A tyrosine on a loop stands out among the charged side chains of this site on a RidA family protein from Clostridia. Facing it is an antibody Fv, with a heavy variable domain (VH) and a light one (VL). Every structure and binding effect described here is computed, not measured.

The target sequence: MDMINRYECNGLYARVVEHNGILYFAGRTCGDYEKIEDQTRGILKIIEDTLEAHNSDKRHILRAQIFLKDIARDYQPMNEVWKSWIEPGYEPARVTVQASLAREHSLIEIVVTAVTKEANEE

The starting antibody: VH: QVQLQESGPGLVKPSETLSLTCTVSGFPINQYVVHWVRQAPGKGLEWLGVIYVRGSTTYNTPFTSRLTISVDTSKNQFSLKLSSVTAADTAVYYCARQDASLLLHWGQGTLVTVSS VL: EIVLTQSPDFQSVTPKEKVTITCRASQSISIFLHWYQQKPDQSPKLLIKHASFLQSGIPSRFSGSGSGTDFTLTINSLEAEDAATYYCQQNNKKLLTFGQGTKLEIK

Backbone model:
Amino acid sequence: MDMINRYECNGLYARVVEHNGILYFAGRTCGDYEKIEDQTRGILKIIEDTLEAHNSDKRHILRAQIFLKDIARDYQPMNEVWKSWIEPGYEPARVTVQASLAREHSLIEIVVTAVTKEANEE
Amino acid sequence: QVQLQESGPGLVKPSETLSLTCTVSGFPINQYVVHWVRQAPGKGLEWLGVIYVRGSTTYNTPFTSRLTISVDTSKNQFSLKLSSVTAADTAVYYCARQDASLLLHWGQGTLVTVSS
Amino acid sequence: EIVLTQSPDFQSVTPKEKVTITCRASQSISIFLHWYQQKPDQSPKLLIKHASFLQSGIPSRFSGSGSGTDFTLTINSLEAEDAATYYCQQNNKKLLTFGQGTKLEIK
């Protein structure tokens, strides 16, 4: 009941940690692609599938942290993908900053915090 | 190492219920999403459904009234039940674990024949 | 439901030739198209993810391209071990679908 639940543990981190109905996601990258738009789409797909697996969805995201390798170049194209994915009225609290990322080919990393649907009920 | 292994009866009579298990090892069963896929002899792959880490399921549209996917964490098993089978349900049945939205780890498959 | 249509259904090919297989989606699936290889009596194996990214351990003679509705799997300099059935698969929508498959045989 006050248990901390950890999912997809790999010896360094869990991809999802749950406590009190709050889902803390590990950062996600998707360096499979050359273009920022495709990397962003890939990340958002994985996040959405992970939310669904944990009885949540993009309407239940509380916080999003976006790290861009080159914010001057990539901020606007990333935002166009984000806007097309986000449901109006359900925008999370968001920050976007420039940072050096751990993997050479990654242009973007996204971290979200969400609540389960059960925790959001009455 | 990640392993999934399907098992089932081999032969099922029409109108009866097909029951299969997928026994897993090398990963915590309650931390990962698992899918079921089947393949009729000489035919293509057909997605049946998915079970999520909290036990909720989604089924492919043609199967919503006949298919049940479940998990028993104490036995490290996922289960599939398909009711009211016909010859069209003859297939090799696979379970597959999702990793980063992809079906990366597949069982060997088990053949189920529906025959009177 | 997103329908994936592969072409051709079957192709008999000579070793060392270039082989091209296409997959067309009934609506845009962005980059969320993946390719699987299935050899006789074996489980499917992921070859290419996200249209063009080669899965670890897959030989470099395999490549993929495309986005939206039209996707291509290419095998450069086909080898005898590549005799298999190839499937495209999409996960853009919650209901996953596979193409009908393309069977390659070696002459």

Numbering is sequential along each chain, not by an antibody scheme. Each trial alters the incumbent, the best design so far.

## Trial 1: VH 101 and VL 31

VH S101 hydrogen-bonds to target D49, and VL I31 rests against target Y33 and D38. What follows from S to D at VH position 101 with I to V at VL position 31?

Predicted binding is sharply reduced, and no reliable bound structure emerges. Repulsion between the new aspartate and target D49 is plausible, though either substitution could contribute.

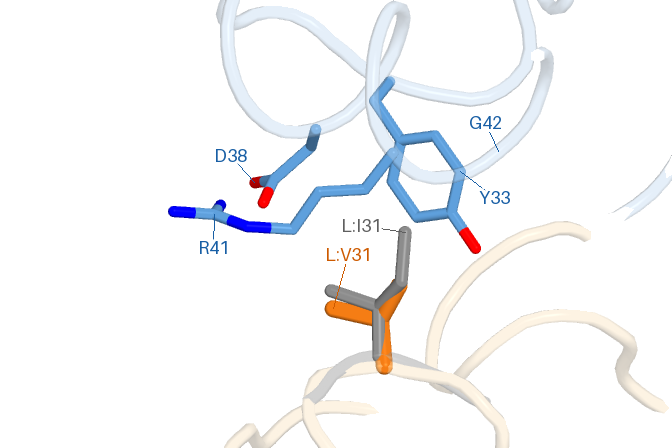
I to V at VL position 31, laid onto the earlier pose, with the old side chain gray, the new one orange and target Y33, D38, R41 and G42 blue. Dashes in these pictures mark polar contacts in a single prediction; the text follows the consensus of the predictions, so the two can differ.

## Trial 2: VL 53

The ring of VL F53 lies against target D32. What does F to A at position 53 do?

It is predicted to strengthen binding, and the variant becomes the incumbent. Alanine touches both D32 and Y33 of the target. VL K49 gains a backbone hydrogen bond with that tyrosine, while VL I31 loses contact with it. Removing the ring may let this target loop settle more comfortably against VL.

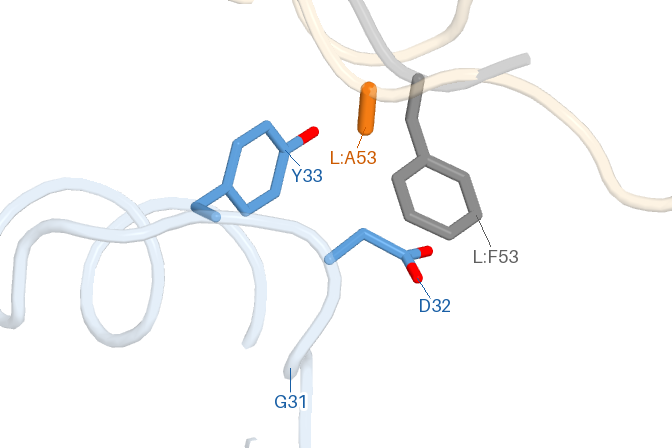
F to A at VL position 53, beside target G31, D32 and Y33.

## Trial 3: VL 32

VL F32 leans on target R41 and K45, both positively charged. How does F to D at position 32 fare?

The variant is expected to be a weaker binder. Aspartate touches only target K45, without a salt bridge, and VL H50 loses a hydrogen bond to target Y33. Arginine and lysine have long hydrocarbon stems, which here seem to suit a ring better than a short acid.

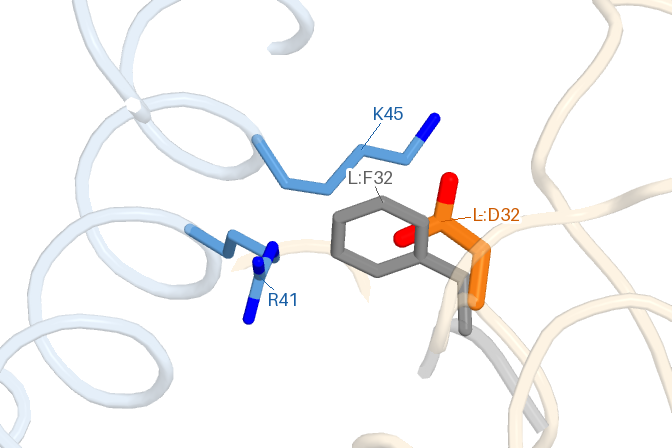
F to D at VL position 32, with target R41 and K45.

## Trial 4: VH 101

VH S101 sits against target D49 and hydrogen-bonds to it. What comes of S to L at position 101?

Predicted binding falls steeply, leaving no dependable model of the complex. Leucine is bulkier and has no hydroxyl, so it probably crowds the target helix while depriving the aspartate of a partner.

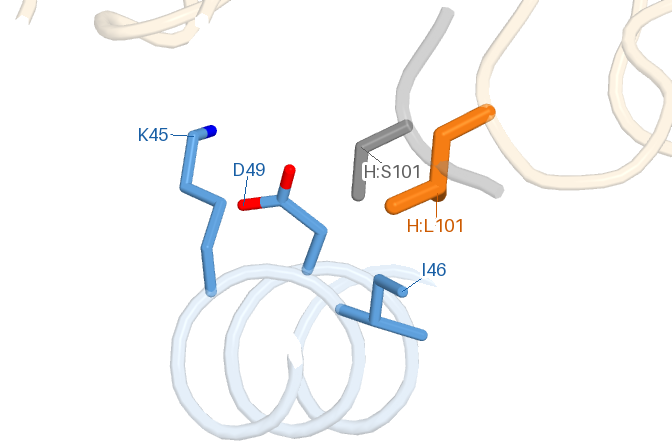
S to L at VH position 101, near target K45, I46 and D49.

## Trial 5: VH 101 and VL 32

VH S101 bonds to target D49, while VL F32 covers target R41 and K45. What about S to E at VH position 101 plus F to V at VL position 32?

The pair is predicted to weaken binding greatly, and the antibody cannot be placed with confidence. Glutamate would bring bulk and negative charge toward an aspartate, and valine offers less surface than a ring, but their effects cannot be separated.

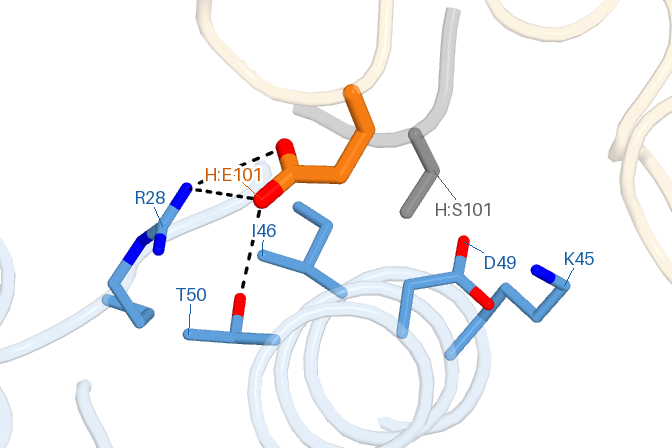
S to E at VH position 101, with target R28, K45, I46, D49 and T50.

## Trial 6: VL 32

VL F32 meets target R41 and K45 with an aromatic side chain. How does F to W at position 32 compare?

Predicted binding is reduced. Tryptophan reaches the same residues, and VH R54 gains a salt bridge to target E118, but VL K49 loses its backbone hydrogen bond with target Y33. The larger ring may nudge neighbouring contacts out of alignment.

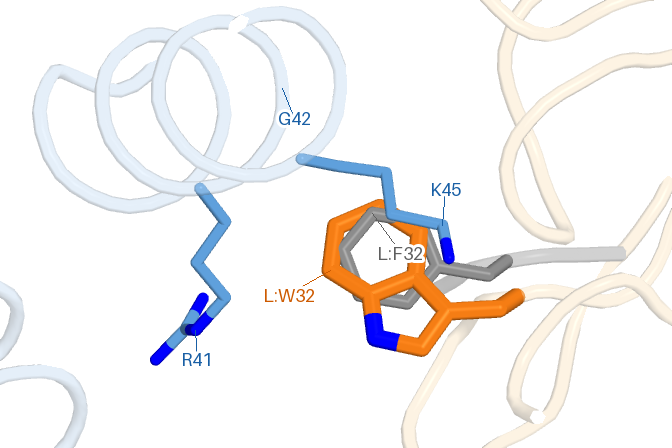
F to W at VL position 32, beside target R41, G42 and K45.

## Trial 7: VH 31

VH Q31 hydrogen-bonds to the target backbone at R6, E8 and C9, and rests on target Y7. What is the effect of Q to R at position 31?

A weaker binder is expected. Arginine keeps the tyrosine contact but loses the backbone bonds, probably because it cannot both donate and accept as an amide does. VH N30 gains a bond to the backbone of target C9, and VH R54 pairs with target E118. However, VH Y32 leaves target E8, and VH R97 approaches the like-charged target R15.

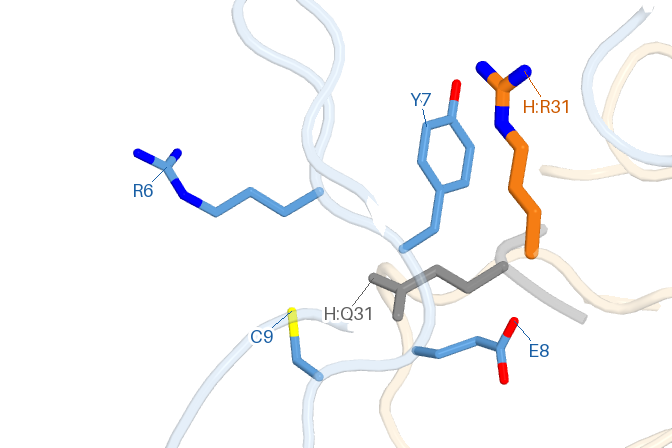
Q to R at VH position 31, with target R6, Y7, E8 and C9.

## Trial 8: VH 98

VH Q98 only grazes target D49. What happens with Q to Y at position 98?

Predicted binding is essentially unchanged, so the incumbent stays. Tyrosine presses against target D49 and hydrogen-bonds to it, while VH S101 loses its packing there. The gain and loss may simply cancel.

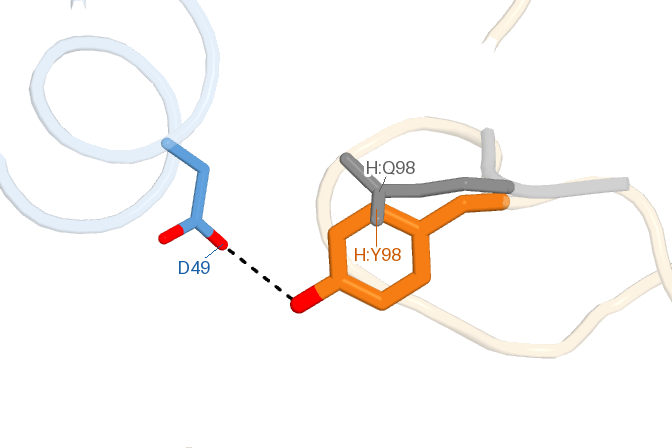
Q to Y at VH position 98, next to target D49.

## Trial 9: VH 31, VL 32 and VL 91

VH Q31 bonds to the target backbone, VL F32 contacts target R41 and K45, and VL N91 shares a backbone hydrogen bond with that lysine. What results from Q to D at VH position 31, F to M at VL position 32 and N to S at VL position 91?

This is expected to be a much weaker binder, with no trustworthy bound arrangement. Aspartate cannot donate hydrogen bonds as glutamine does and might repel target E8, but the loss cannot be assigned to one substitution.

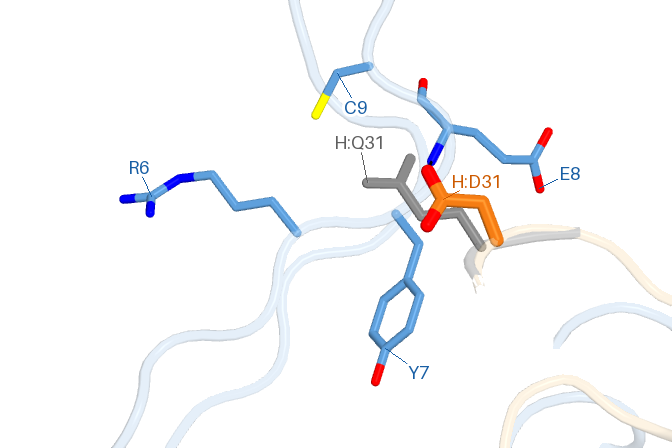
Q to D at VH position 31, near target R6, Y7, E8 and C9.

## Trial 10: VL 32

VL F32 spans target R41 and K45. Where does I in its place, F to I at position 32, leave the design?

The substitution is predicted to weaken binding. Isoleucine retains target K45 but loses R41. Hydrophobic character alone seems insufficient: with aspartate and tryptophan also falling short, phenylalanine's particular size and flat shape probably matter.

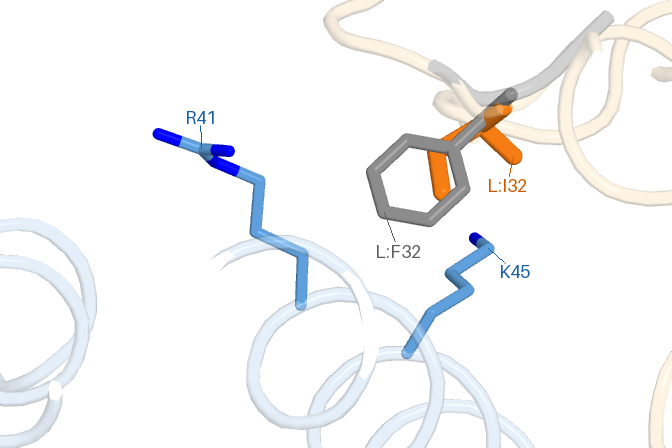
F to I at VL position 32, with target R41 and K45.

## Trial 11: VH 52 and 54

VH Y52 touches target E52 and A53 and hydrogen-bonds to the glutamate, while VH R54 lies against target H54. What do Y to F at position 52 and R to K at position 54 bring?

Predicted binding is improved, and both carry forward. Phenylalanine keeps the packing without the hydrogen bond, suggesting that the hydroxyl is dispensable. Lysine forms a salt bridge with target E18, which arginine makes in the starting design but not after trial 2. Either substitution could supply the gain.

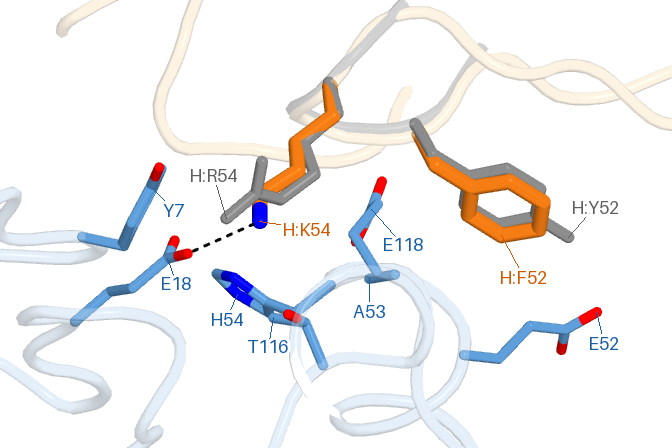
Y to F at VH position 52 and R to K at VH position 54, among target residues including E18, E52, A53 and H54.

## Trial 12: VH 29

VH I29 has no lasting contact with the target. How does I to A at position 29 turn out?

The variant is expected to be a stronger binder and takes over as incumbent. Alanine makes no steady contact either, so the contacts do not explain the result. It might alter how the loop carrying VH Q31 sits.

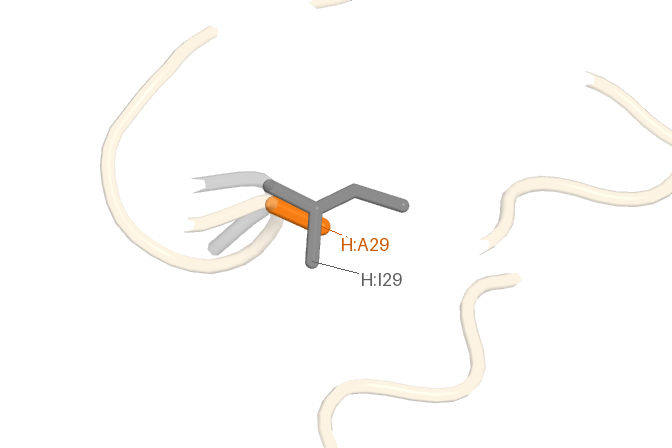
I to A at VH position 29, with no target residue close enough to draw.

## Trial 13: VH 31 and 54

VH Q31 bonds to the target backbone and touches target R6 and Y7, while VH K54 pairs with target E18. What follows from Q to L at position 31 and K to H at position 54?

Predicted binding is greatly reduced. Leucine keeps only the target Y7 contact. The new histidine touches target H54 and hydrogen-bonds to target E18 in place of the salt bridge, and VH A100 loses contact with target I46. Giving up both the backbone bonds and a charge pair is a likely cause.

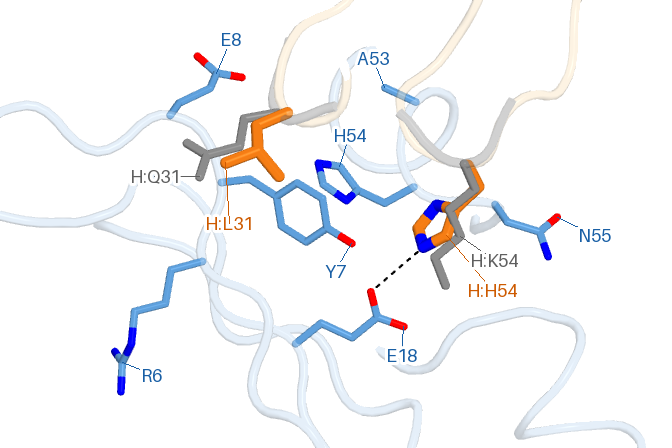
Q to L at VH position 31 and K to H at VH position 54, with target residues including R6, Y7, E18 and H54.

## Trial 14: VH 52, VH 101 and VL 50

VH F52 rests on target E52 and A53, VH S101 hydrogen-bonds to target D49, and VL H50 to target Y33. What about F to W at VH position 52, S to M at VH position 101 and H to A at VL position 50?

Together they are predicted to weaken binding severely. Tryptophan keeps the same neighbours, but methionine contacts target K45 instead of D49. Alanine still touches target Y33, which loses its hydrogen bonds with VL positions 49 and 50. The missing polar contacts probably matter, though their separate costs are unknown.

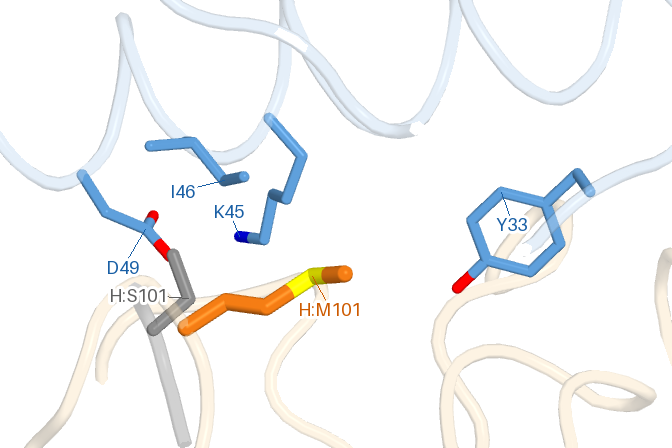
S to M at VH position 101, with target Y33, K45, I46 and D49.

## Trial 15: VH 31

The amide of VH Q31 reaches the backbone of target R6, E8 and C9. What does Q to N at position 31 do?

Predicted binding is reduced. Asparagine touches target Y7 but makes none of those bonds. It carries the same amide on a chain one carbon shorter, so reach appears to matter alongside chemistry.

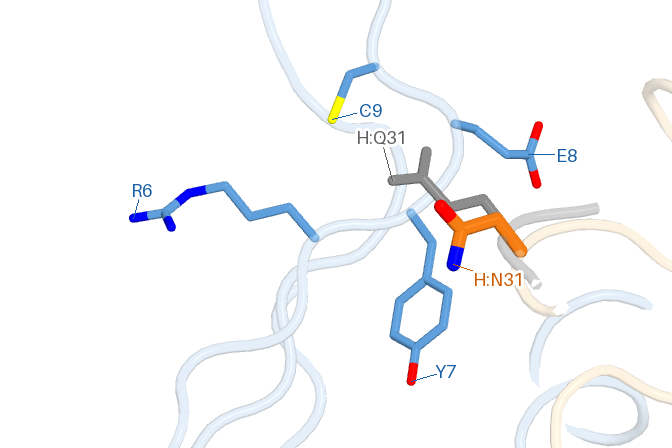
Q to N at VH position 31, beside target R6, Y7, E8 and C9.

## Trial 16: VH 58, VH 98 and VL 95

VH Q98 brushes target D49, while VH T58 and VL L95 have no consistent target contact. What comes of T to K at VH position 58, Q to E at VH position 98 and L to P at VL position 95?

The combination is predicted to strengthen binding and becomes the incumbent. Lysine forms a salt bridge with target E52, glutamate sits near the like-charged target D49, and proline makes no regular contact. The salt bridge may outweigh the repulsion, and proline may stiffen its loop, but none is tested alone.

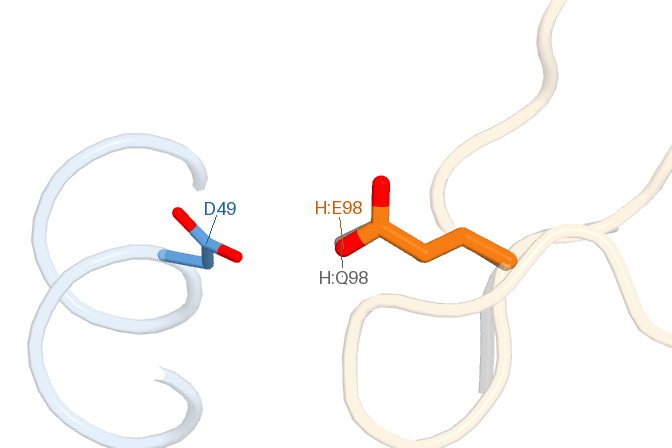
Q to E at VH position 98, next to target D49.

## What the predictions favor

The trial 16 design is the best overall, with a confidently modelled interface and far stronger predicted binding than the start. It carries the new residues A29, F52, K54, K58 and E98 in VH, and A53 and P95 in VL.

Its sequence: VH: QVQLQESGPGLVKPSETLSLTCTVSGFPANQYVVHWVRQAPGKGLEWLGVIFVKGSTKYNTPFTSRLTISVDTSKNQFSLKLSSVTAADTAVYYCAREDASLLLHWGQGTLVTVSS VL: EIVLTQSPDFQSVTPKEKVTITCRASQSISIFLHWYQQKPDQSPKLLIKHASALQSGIPSRFSGSGSGTDFTLTINSLEAEDAATYYCQQNNKKPLTFGQGTKLEIK

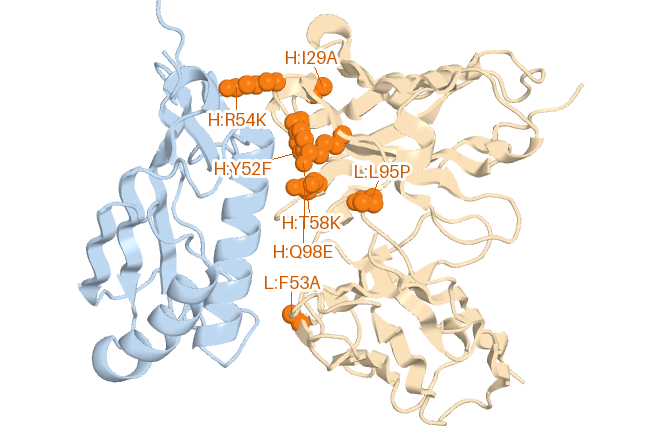
The final complex, with the target pale blue, the binder pale orange and side chains that differ from the start as orange spheres.

The predictions favor a close fit at three positions. VH 31 suits glutamine, whose amide reaches the target backbone. VH 101 suits a small hydrogen-bonding serine facing target D49. VL 32 suits phenylalanine lying across target R41 and K45.

Around these, the favored design places lysines at VH 54 and 58 opposite target E18 and E52, and a ring at VH 52 against target E52 and A53, although these arrive in groups. At target Y33, it combines a small residue at VL 53 with hydrogen bonds from VL K49 and H50.

The predictions argue against bulk, and probably negative charge, at VH 101, against shortening or removing the amide at VH 31, and against enlarging or dropping the ring at VL 32. Opposite charges alone are an unreliable guide here: a side chain also needs the shape and reach to meet its partner.